# Reading a nanobody's interface with a cupin domain

The nanobody studied here covers a patch of β-strands and adjoining loops on a cupin domain protein from Planctomycetota. This surface mixes aromatic and aliphatic side chains with charged groups and exposed backbone. All structures and binding effects described here are computed, and none has been measured.

Target sequence: MDIPQVINAGDASIGDMGQGYLVTGKNVDLRRWDEEPGNACQSSCRDYETVGYLISGQMEIEINGQCATLNPGDSWLVPAGAKHHYRIIETIVAIEATSPPGRFQHKDE

Starting nanobody sequence: DVQLQESGGGLVQAGGSLRLSCAASGSIDSLDAIGWWRQAPGKEREFVARINLFGSIKLADSVKGRFTISIDSAENTLALQMNRLKPEDTAVYYCFAVLGRRYWGQGTQVTVSS

Predicted structure:
């Protein structure tokens, strides 16, 4: 293979949660979120670890009643098994990596 | 497993309204996504609307301004309010949910007469 694996932003497939699938490796994947504030309130629990980075906008994360406001440049960790809740304050662009990969047979199929 | 049951389909004249409901067996607030797809006769199933784990709403371009999606947490139901219906909206409407994988309801028929 003479070239690296590359996913152009315009070619990323979109998952059922709205996640843009970026590259997916054996042990880790990368996904992109473009999310506007909404009226619904959801909580999540995943069996994979997630780290994230906020490129633009503003959001809040809550884990076990502990809240943090995230601004551009901030990063966060959601441990595997942790019940968490997100709230979009201003339209965001963010990226997340998961380990193991959330995309396929393991988590977000 | 998530079990989903749609209701509210029927026959309506163009320009009319219908409200679809979807009941879920588990807590709807704990799902990664919940929403609606539809399938017209002879066509592939197509996306209509969904709410995701951020509480963010996405609507297909063809229904923006006419359809509204919402969750009633107290009743544990998802709703799709469909206004200004067109014959092109005729389809079987499926509730779908994501919790690790996709789950589908049985579908409810919506028929819009001209």

Residues are numbered sequentially along each chain, without an antibody numbering scheme. Mutations always belong to the binder and lie in its binding loops, CDR1, CDR2 and CDR3. Each variant is made from and compared with the working design, the best one so far.

## 1. F54I+S56N+G100V

Problem: What happens when F54I and S56N in CDR2 are combined with G100V in CDR3?

Solution: Predicted affinity decreases sharply, and no reliable pose emerges. In the starting design, binder F54 nestles against target W33, E35, M59, Y86 and I88. Binder S56 hydrogen-bonds to target E35 and the E36 backbone, while binder G100 pairs with the backbone of target E109. Disturbing any of these could be responsible.

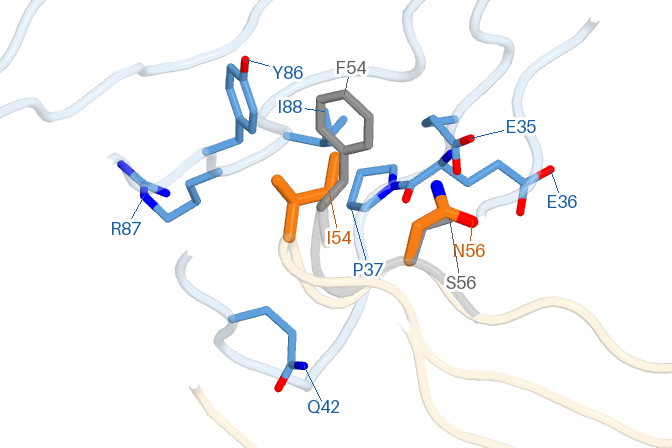
F54I and S56N laid onto the earlier pose near target E35, Y86 and I88, with old side chains gray, new ones orange and target residues blue. Throughout, dashed lines are the polar contacts of just the one model drawn; the text follows the consensus of the predictions, so the two can differ.

## 2. D29H

Problem: How does histidine compare with aspartate at this CDR1 position?

Solution: D29H is predicted to stabilize the complex, and the variant becomes the working design. The aspartate bonds only through its backbone, to target S43. Histidine keeps that link and adds hydrogen bonds to target Q42 and the C41 backbone, probably because its ring can reach these loop groups. Elsewhere, binder D32 gains a hydrogen bond to target S44, while binder I51 loses contact with target A40.

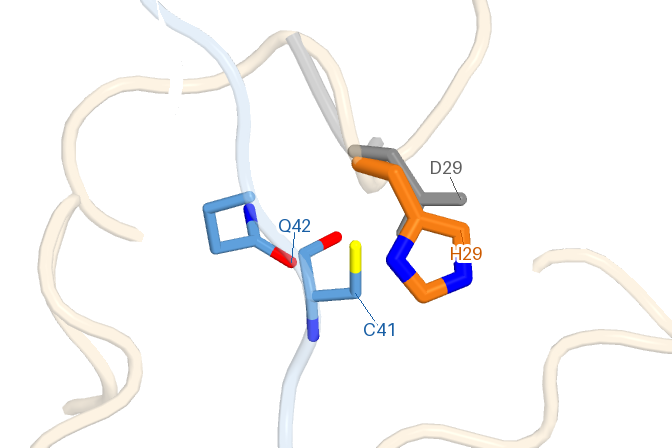
D29H beside target C41 and Q42.

## 3. H29S

Problem: What does a smaller polar residue do at the same position?

Solution: H29S is expected to hurt, so histidine stays. Serine preserves the backbone bonding to target S43 but loses the bonds to target C41 and Q42. Polarity alone seems insufficient without histidine's reach and shape.

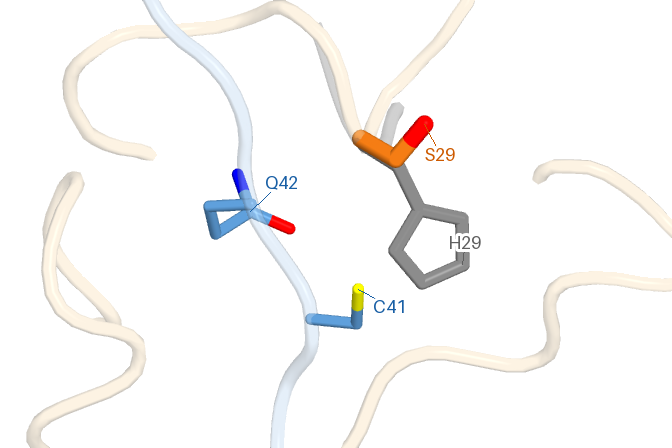
H29S with target C41 and Q42.

## 4. F54Y

Problem: What follows from adding a hydroxyl to this CDR2 ring?

Solution: Predicted affinity decreases, and F54 is retained. Tyrosine keeps the packing against target W33, E35, Y86 and I88, also touches M59, and hydrogen-bonds to target E96. These contacts do not explain the loss. Burying the hydroxyl may cost more than its new bond repays.

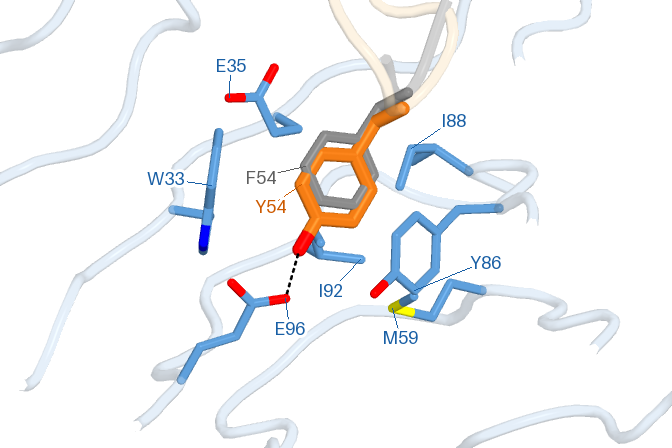
F54Y among target W33, M59, Y86, I88 and E96.

## 5. G55I

Problem: How does the design respond to isoleucine in place of this CDR2 glycine?

Solution: G55I is predicted to destabilize the complex severely and is dropped. The glycine only grazes target G38, N39, A40 and Q42, and the variant has no trustworthy pose. A bulky, branched side chain may crowd that target loop or strain the binder's own.

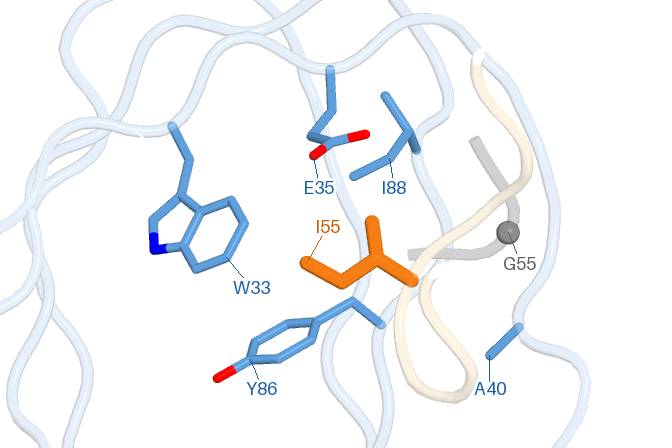
G55I near target E35, A40 and Y86.

## 6. I28V+L53D+G100E

Problem: What is the effect of these mutations, one in each CDR?

Solution: They are expected to hurt badly, and the model cannot place the variant with confidence. In the working design, binder I28 bonds through its backbone to target Q42, binder L53 rests on target M17, W33 and Y86, and binder G100 brushes the target's tail. Putting a charge in leucine's nonpolar surroundings is a plausible cause, though it is not isolated.

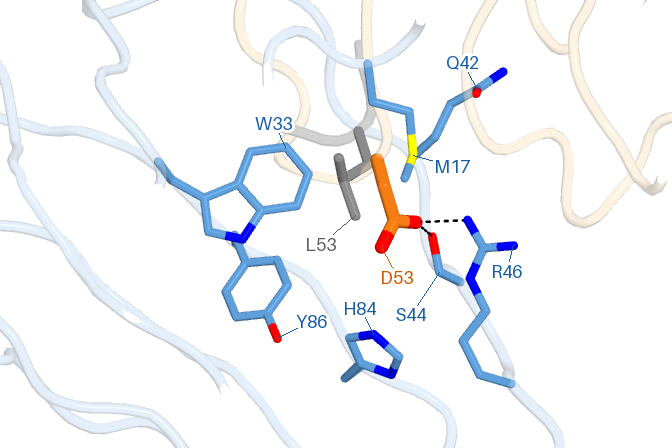
L53D near target M17, W33 and Y86.

## 7. F54A

Problem: What happens when the ring at position 54 is trimmed to a methyl group?

Solution: Predicted affinity decreases steeply, with no dependable pose. Alanine is too short to replace phenylalanine against target W33, E35, Y86 and I88. Since this is the only mutation, the result suggests that the ring anchors the interface, and F54 stays.

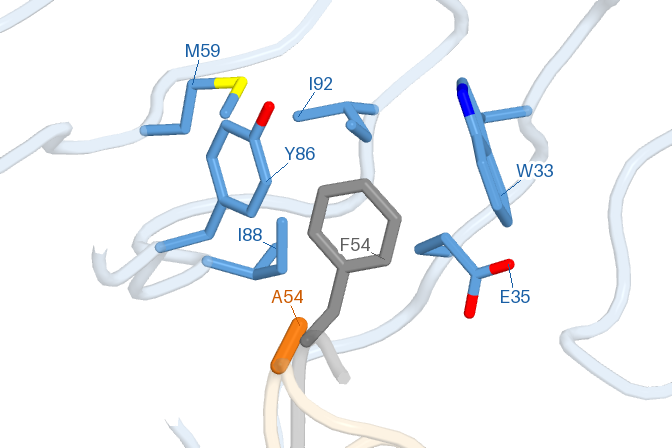
F54A laid onto the earlier pose, facing target W33, Y86 and I88.

## 8. G55S

Problem: How does serine fare at position 55?

Solution: G55S is expected to help and joins H29 in the working design. Where glycine makes only glancing contact, serine packs against target A40 and hydrogen-bonds to the backbones of A40 and Q42. Binder D32 and L53 also gain packing against target R46 and S44, respectively. Unlike isoleucine, serine appears small enough to fit and can satisfy exposed backbone groups.

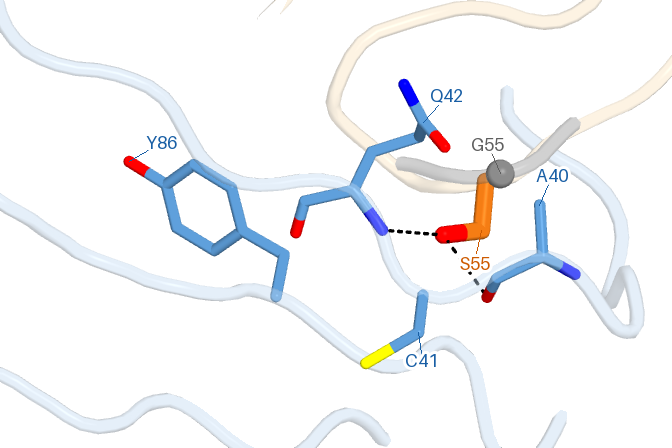
G55S beside target A40, C41 and Q42.

## 9. D32I+R50T+F54Y

Problem: What results when D32I in CDR1 accompanies R50T and F54Y in CDR2?

Solution: The combination is predicted to destabilize the complex greatly, leaving no credible pose. Isoleucine cannot reproduce binder D32's salt bridge to target R46 or its hydrogen bond to target S44. Binder R50 has little contact to lose, but F54Y is already unfavorable alone, so the blame cannot rest on D32I with any certainty.

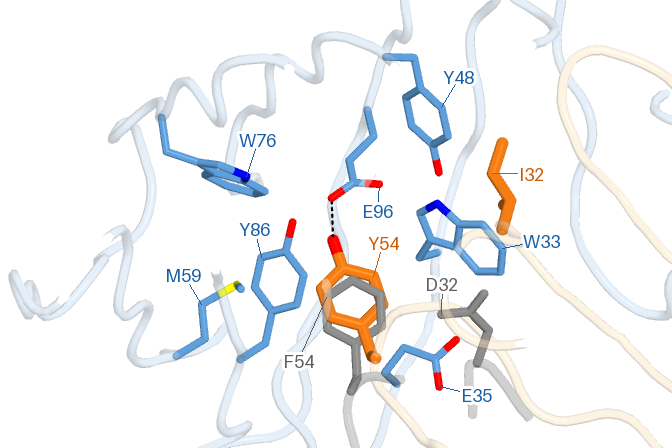
F54Y and D32I with target W33, Y48, Y86 and E96.

## 10. A33G+S55V+R102M

Problem: How do these mutations across all three CDRs affect the design?

Solution: Predicted affinity decreases heavily, and the pose is uncertain. Binder A33 only skims target D16 and M17. Valine removes the hydroxyl of binder S55 and adds branching, echoing G55I, while methionine cannot form binder R102's salt bridge to target D16. Their individual effects remain unresolved.

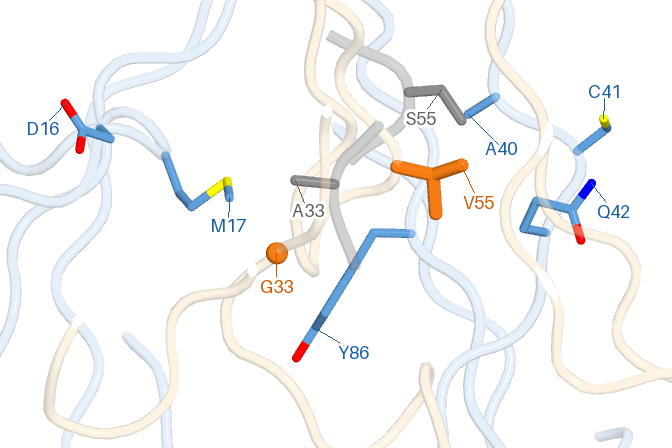
S55V and A33G with target D16, M17, A40 and Q42.

## 11. R50M+F54H+R101Q

Problem: What comes of exchanging two arginines and placing histidine at position 54?

Solution: The variant is expected to hurt substantially and is set aside. Binder M50 gains packing on target M17, and Q101, like the arginine before it, scarcely meets target E109. Binder H54 keeps most of phenylalanine's neighbors and hydrogen-bonds to target E35, but loses M59. Binder K58 even gains a salt bridge to target E35. The contacts poorly explain so large a loss, although a polar ring may suit the pocket less well.

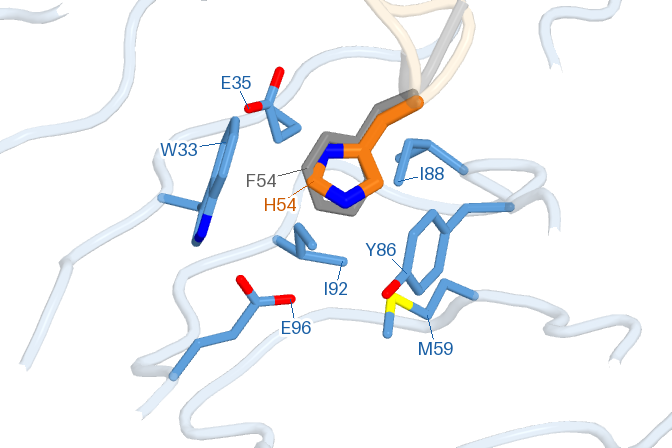
F54H among target W33, E35, M59, Y86 and I88.

## 12. F54D+V98T+R102K

Problem: What does aspartate at position 54 do alongside two conservative CDR3 mutations?

Solution: Together they are predicted to destabilize the complex strongly, and no convincing pose is found. Binder V98 and R102 both contact target D16 in the working design. F54D is the likeliest cause, though untested alone, because it swaps the ring for a negative charge in a largely nonpolar pocket beside target E35.

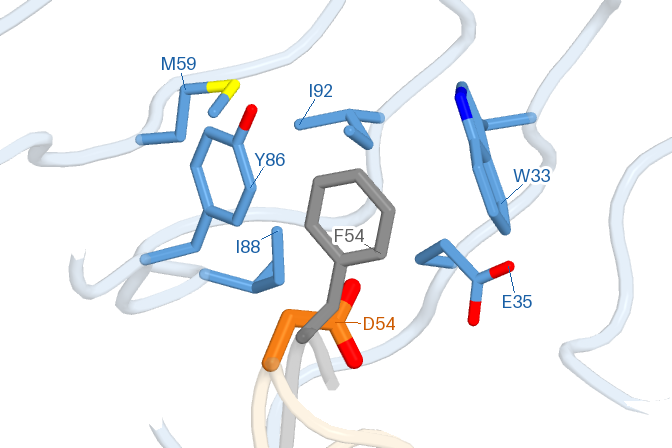
F54D laid onto the earlier pose near target W33, E35 and Y86.

## 13. S30M+L31T+R102K

Problem: What happens when R102K is paired with S30M and L31T in CDR1?

Solution: Predicted affinity increases, and all three mutations enter the working design. Binder M30 packs against target S43 and K83, whereas serine hardly touches the target. Binder T31 keeps leucine's backbone bond to target Q42 and adds a side-chain bond to it. Binder K102 preserves the salt bridge to target D16. Binder H29 loses a backbone bond to target S43, and binder V98 no longer packs on target D16. The new CDR1 contacts plausibly drive the gain, but no single mutation can be credited.

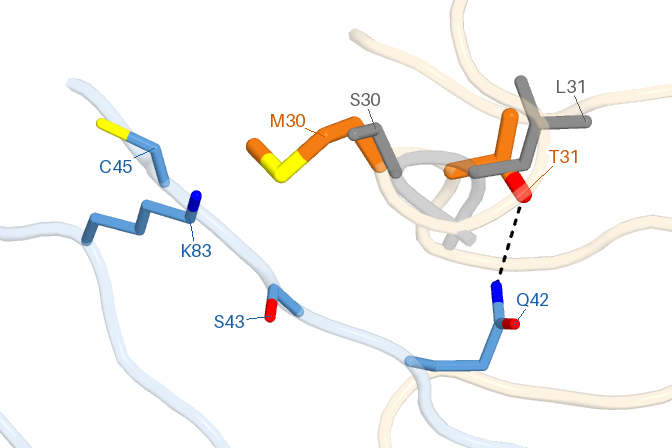
S30M and L31T beside target Q42, S43 and K83.

## 14. N52Y

Problem: How does tyrosine compare with asparagine at this CDR2 position?

Solution: N52Y is expected to hurt severely, with no reliable placement of the binder. Asparagine, which is kept, bridges the target's M17 backbone and E35 through hydrogen bonds. Tyrosine is probably too large to fit between them.

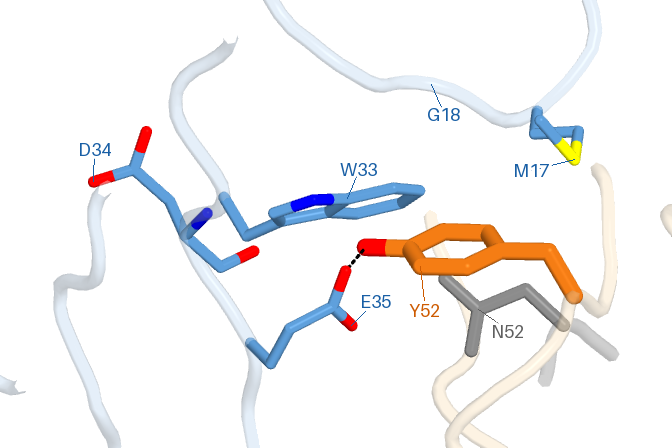
N52Y near target M17, G18 and E35.

## 15. F96H

Problem: What changes when this CDR3 phenylalanine becomes histidine?

Solution: Predicted affinity is essentially unchanged, so F96 remains. Histidine hydrogen-bonds to target D16, which phenylalanine only grazes. A bond at the rim may merely replace one to water.

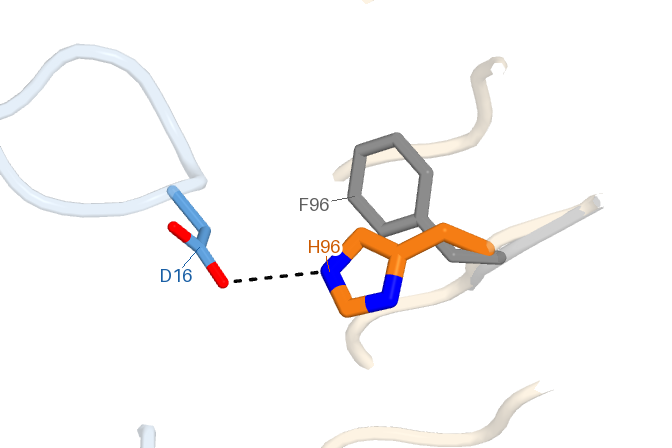
F96H beside target D16.

## 16. N52R+G100D+K102H

Problem: How does the design respond to N52R in CDR2 with G100D and K102H in CDR3?

Solution: Predicted affinity decreases markedly, and the variant lacks a dependable pose. Arginine, like tyrosine, may be too large for binder N52's bridging role. Aspartate adds negative charge near target D108 and E109, and a mostly neutral histidine is a poor substitute for lysine opposite target D16. Any of these could contribute.

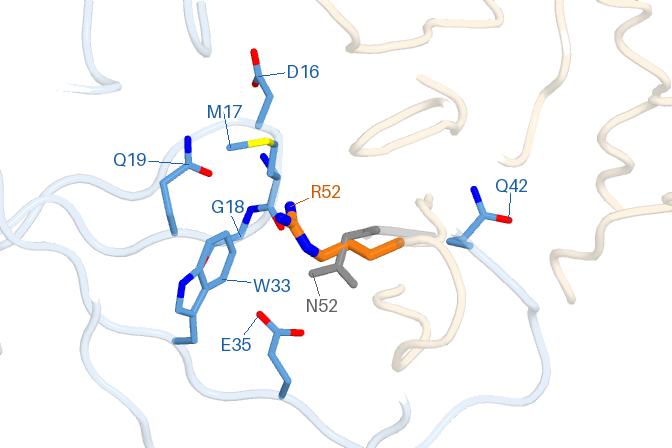
N52R laid onto the earlier pose near target M17, G18 and E35.

## 17. S56M

Problem: What does a long nonpolar side chain do at this CDR2 position?

Solution: S56M is predicted to destabilize the complex greatly and is not kept. Serine's hydrogen bonds to target E35 and the E36 backbone disappear. The binder adopts a different pose, with methionine against target W33, E35, C41 and I88. This suggests that serine helps set the binder's orientation.

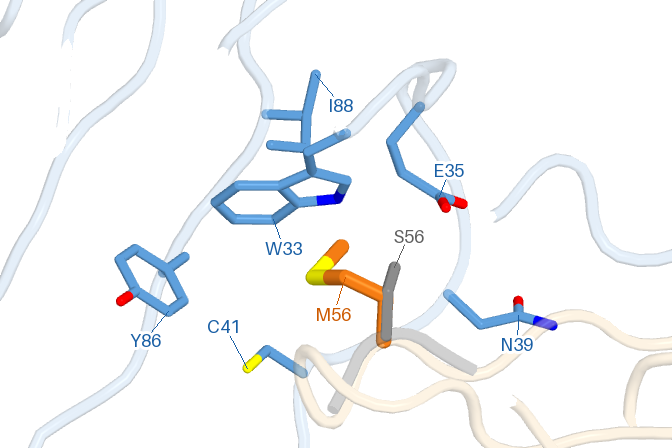
S56M near target W33, E35, C41 and I88, with the old binder laid onto the new pose.

## The resulting design

The best design is variant 13, which carries D29H+S30M+L31T+G55S+R102K. Its predicted affinity is far higher than the starting design's, and its interface is modelled with confidence.

Final sequence: DVQLQESGGGLVQAGGSLRLSCAASGSIHMTDAIGWWRQAPGKEREFVARINLFSSIKLADSVKGRFTISIDSAENTLALQMNRLKPEDTAVYYCFAVLGRKYWGQGTQVTVSS

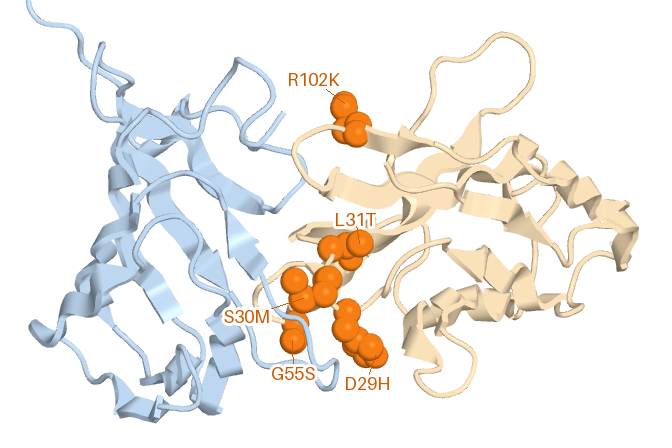
The final complex, with the target pale blue, the binder pale orange and side chains that differ from the start as orange spheres.

## What this target wants from a binder

The predictions favor phenylalanine at binder position 54, in the pocket formed by target W33, E35, M59, Y86 and I88. Around it they favor compact polar residues: binder N52 and S56 bonding to target E35, and binder S55 bonding to the backbone of target A40 and Q42.

In CDR1, they favor histidine at 29 against target C41 to S43, with M30 and T31 supported as part of a combination. Binder L53 against target W33, binder D32 opposite target R46, and lysine or arginine at 102 opposite target D16 also seem worth keeping, although the evidence comes from contacts and combined mutations.

The predictions argue against shrinking the ring at 54 or making it polar, and against bulky side chains at 52, 55 or 56. An extra hydrogen bond is not enough in itself, as F54Y and F96H show.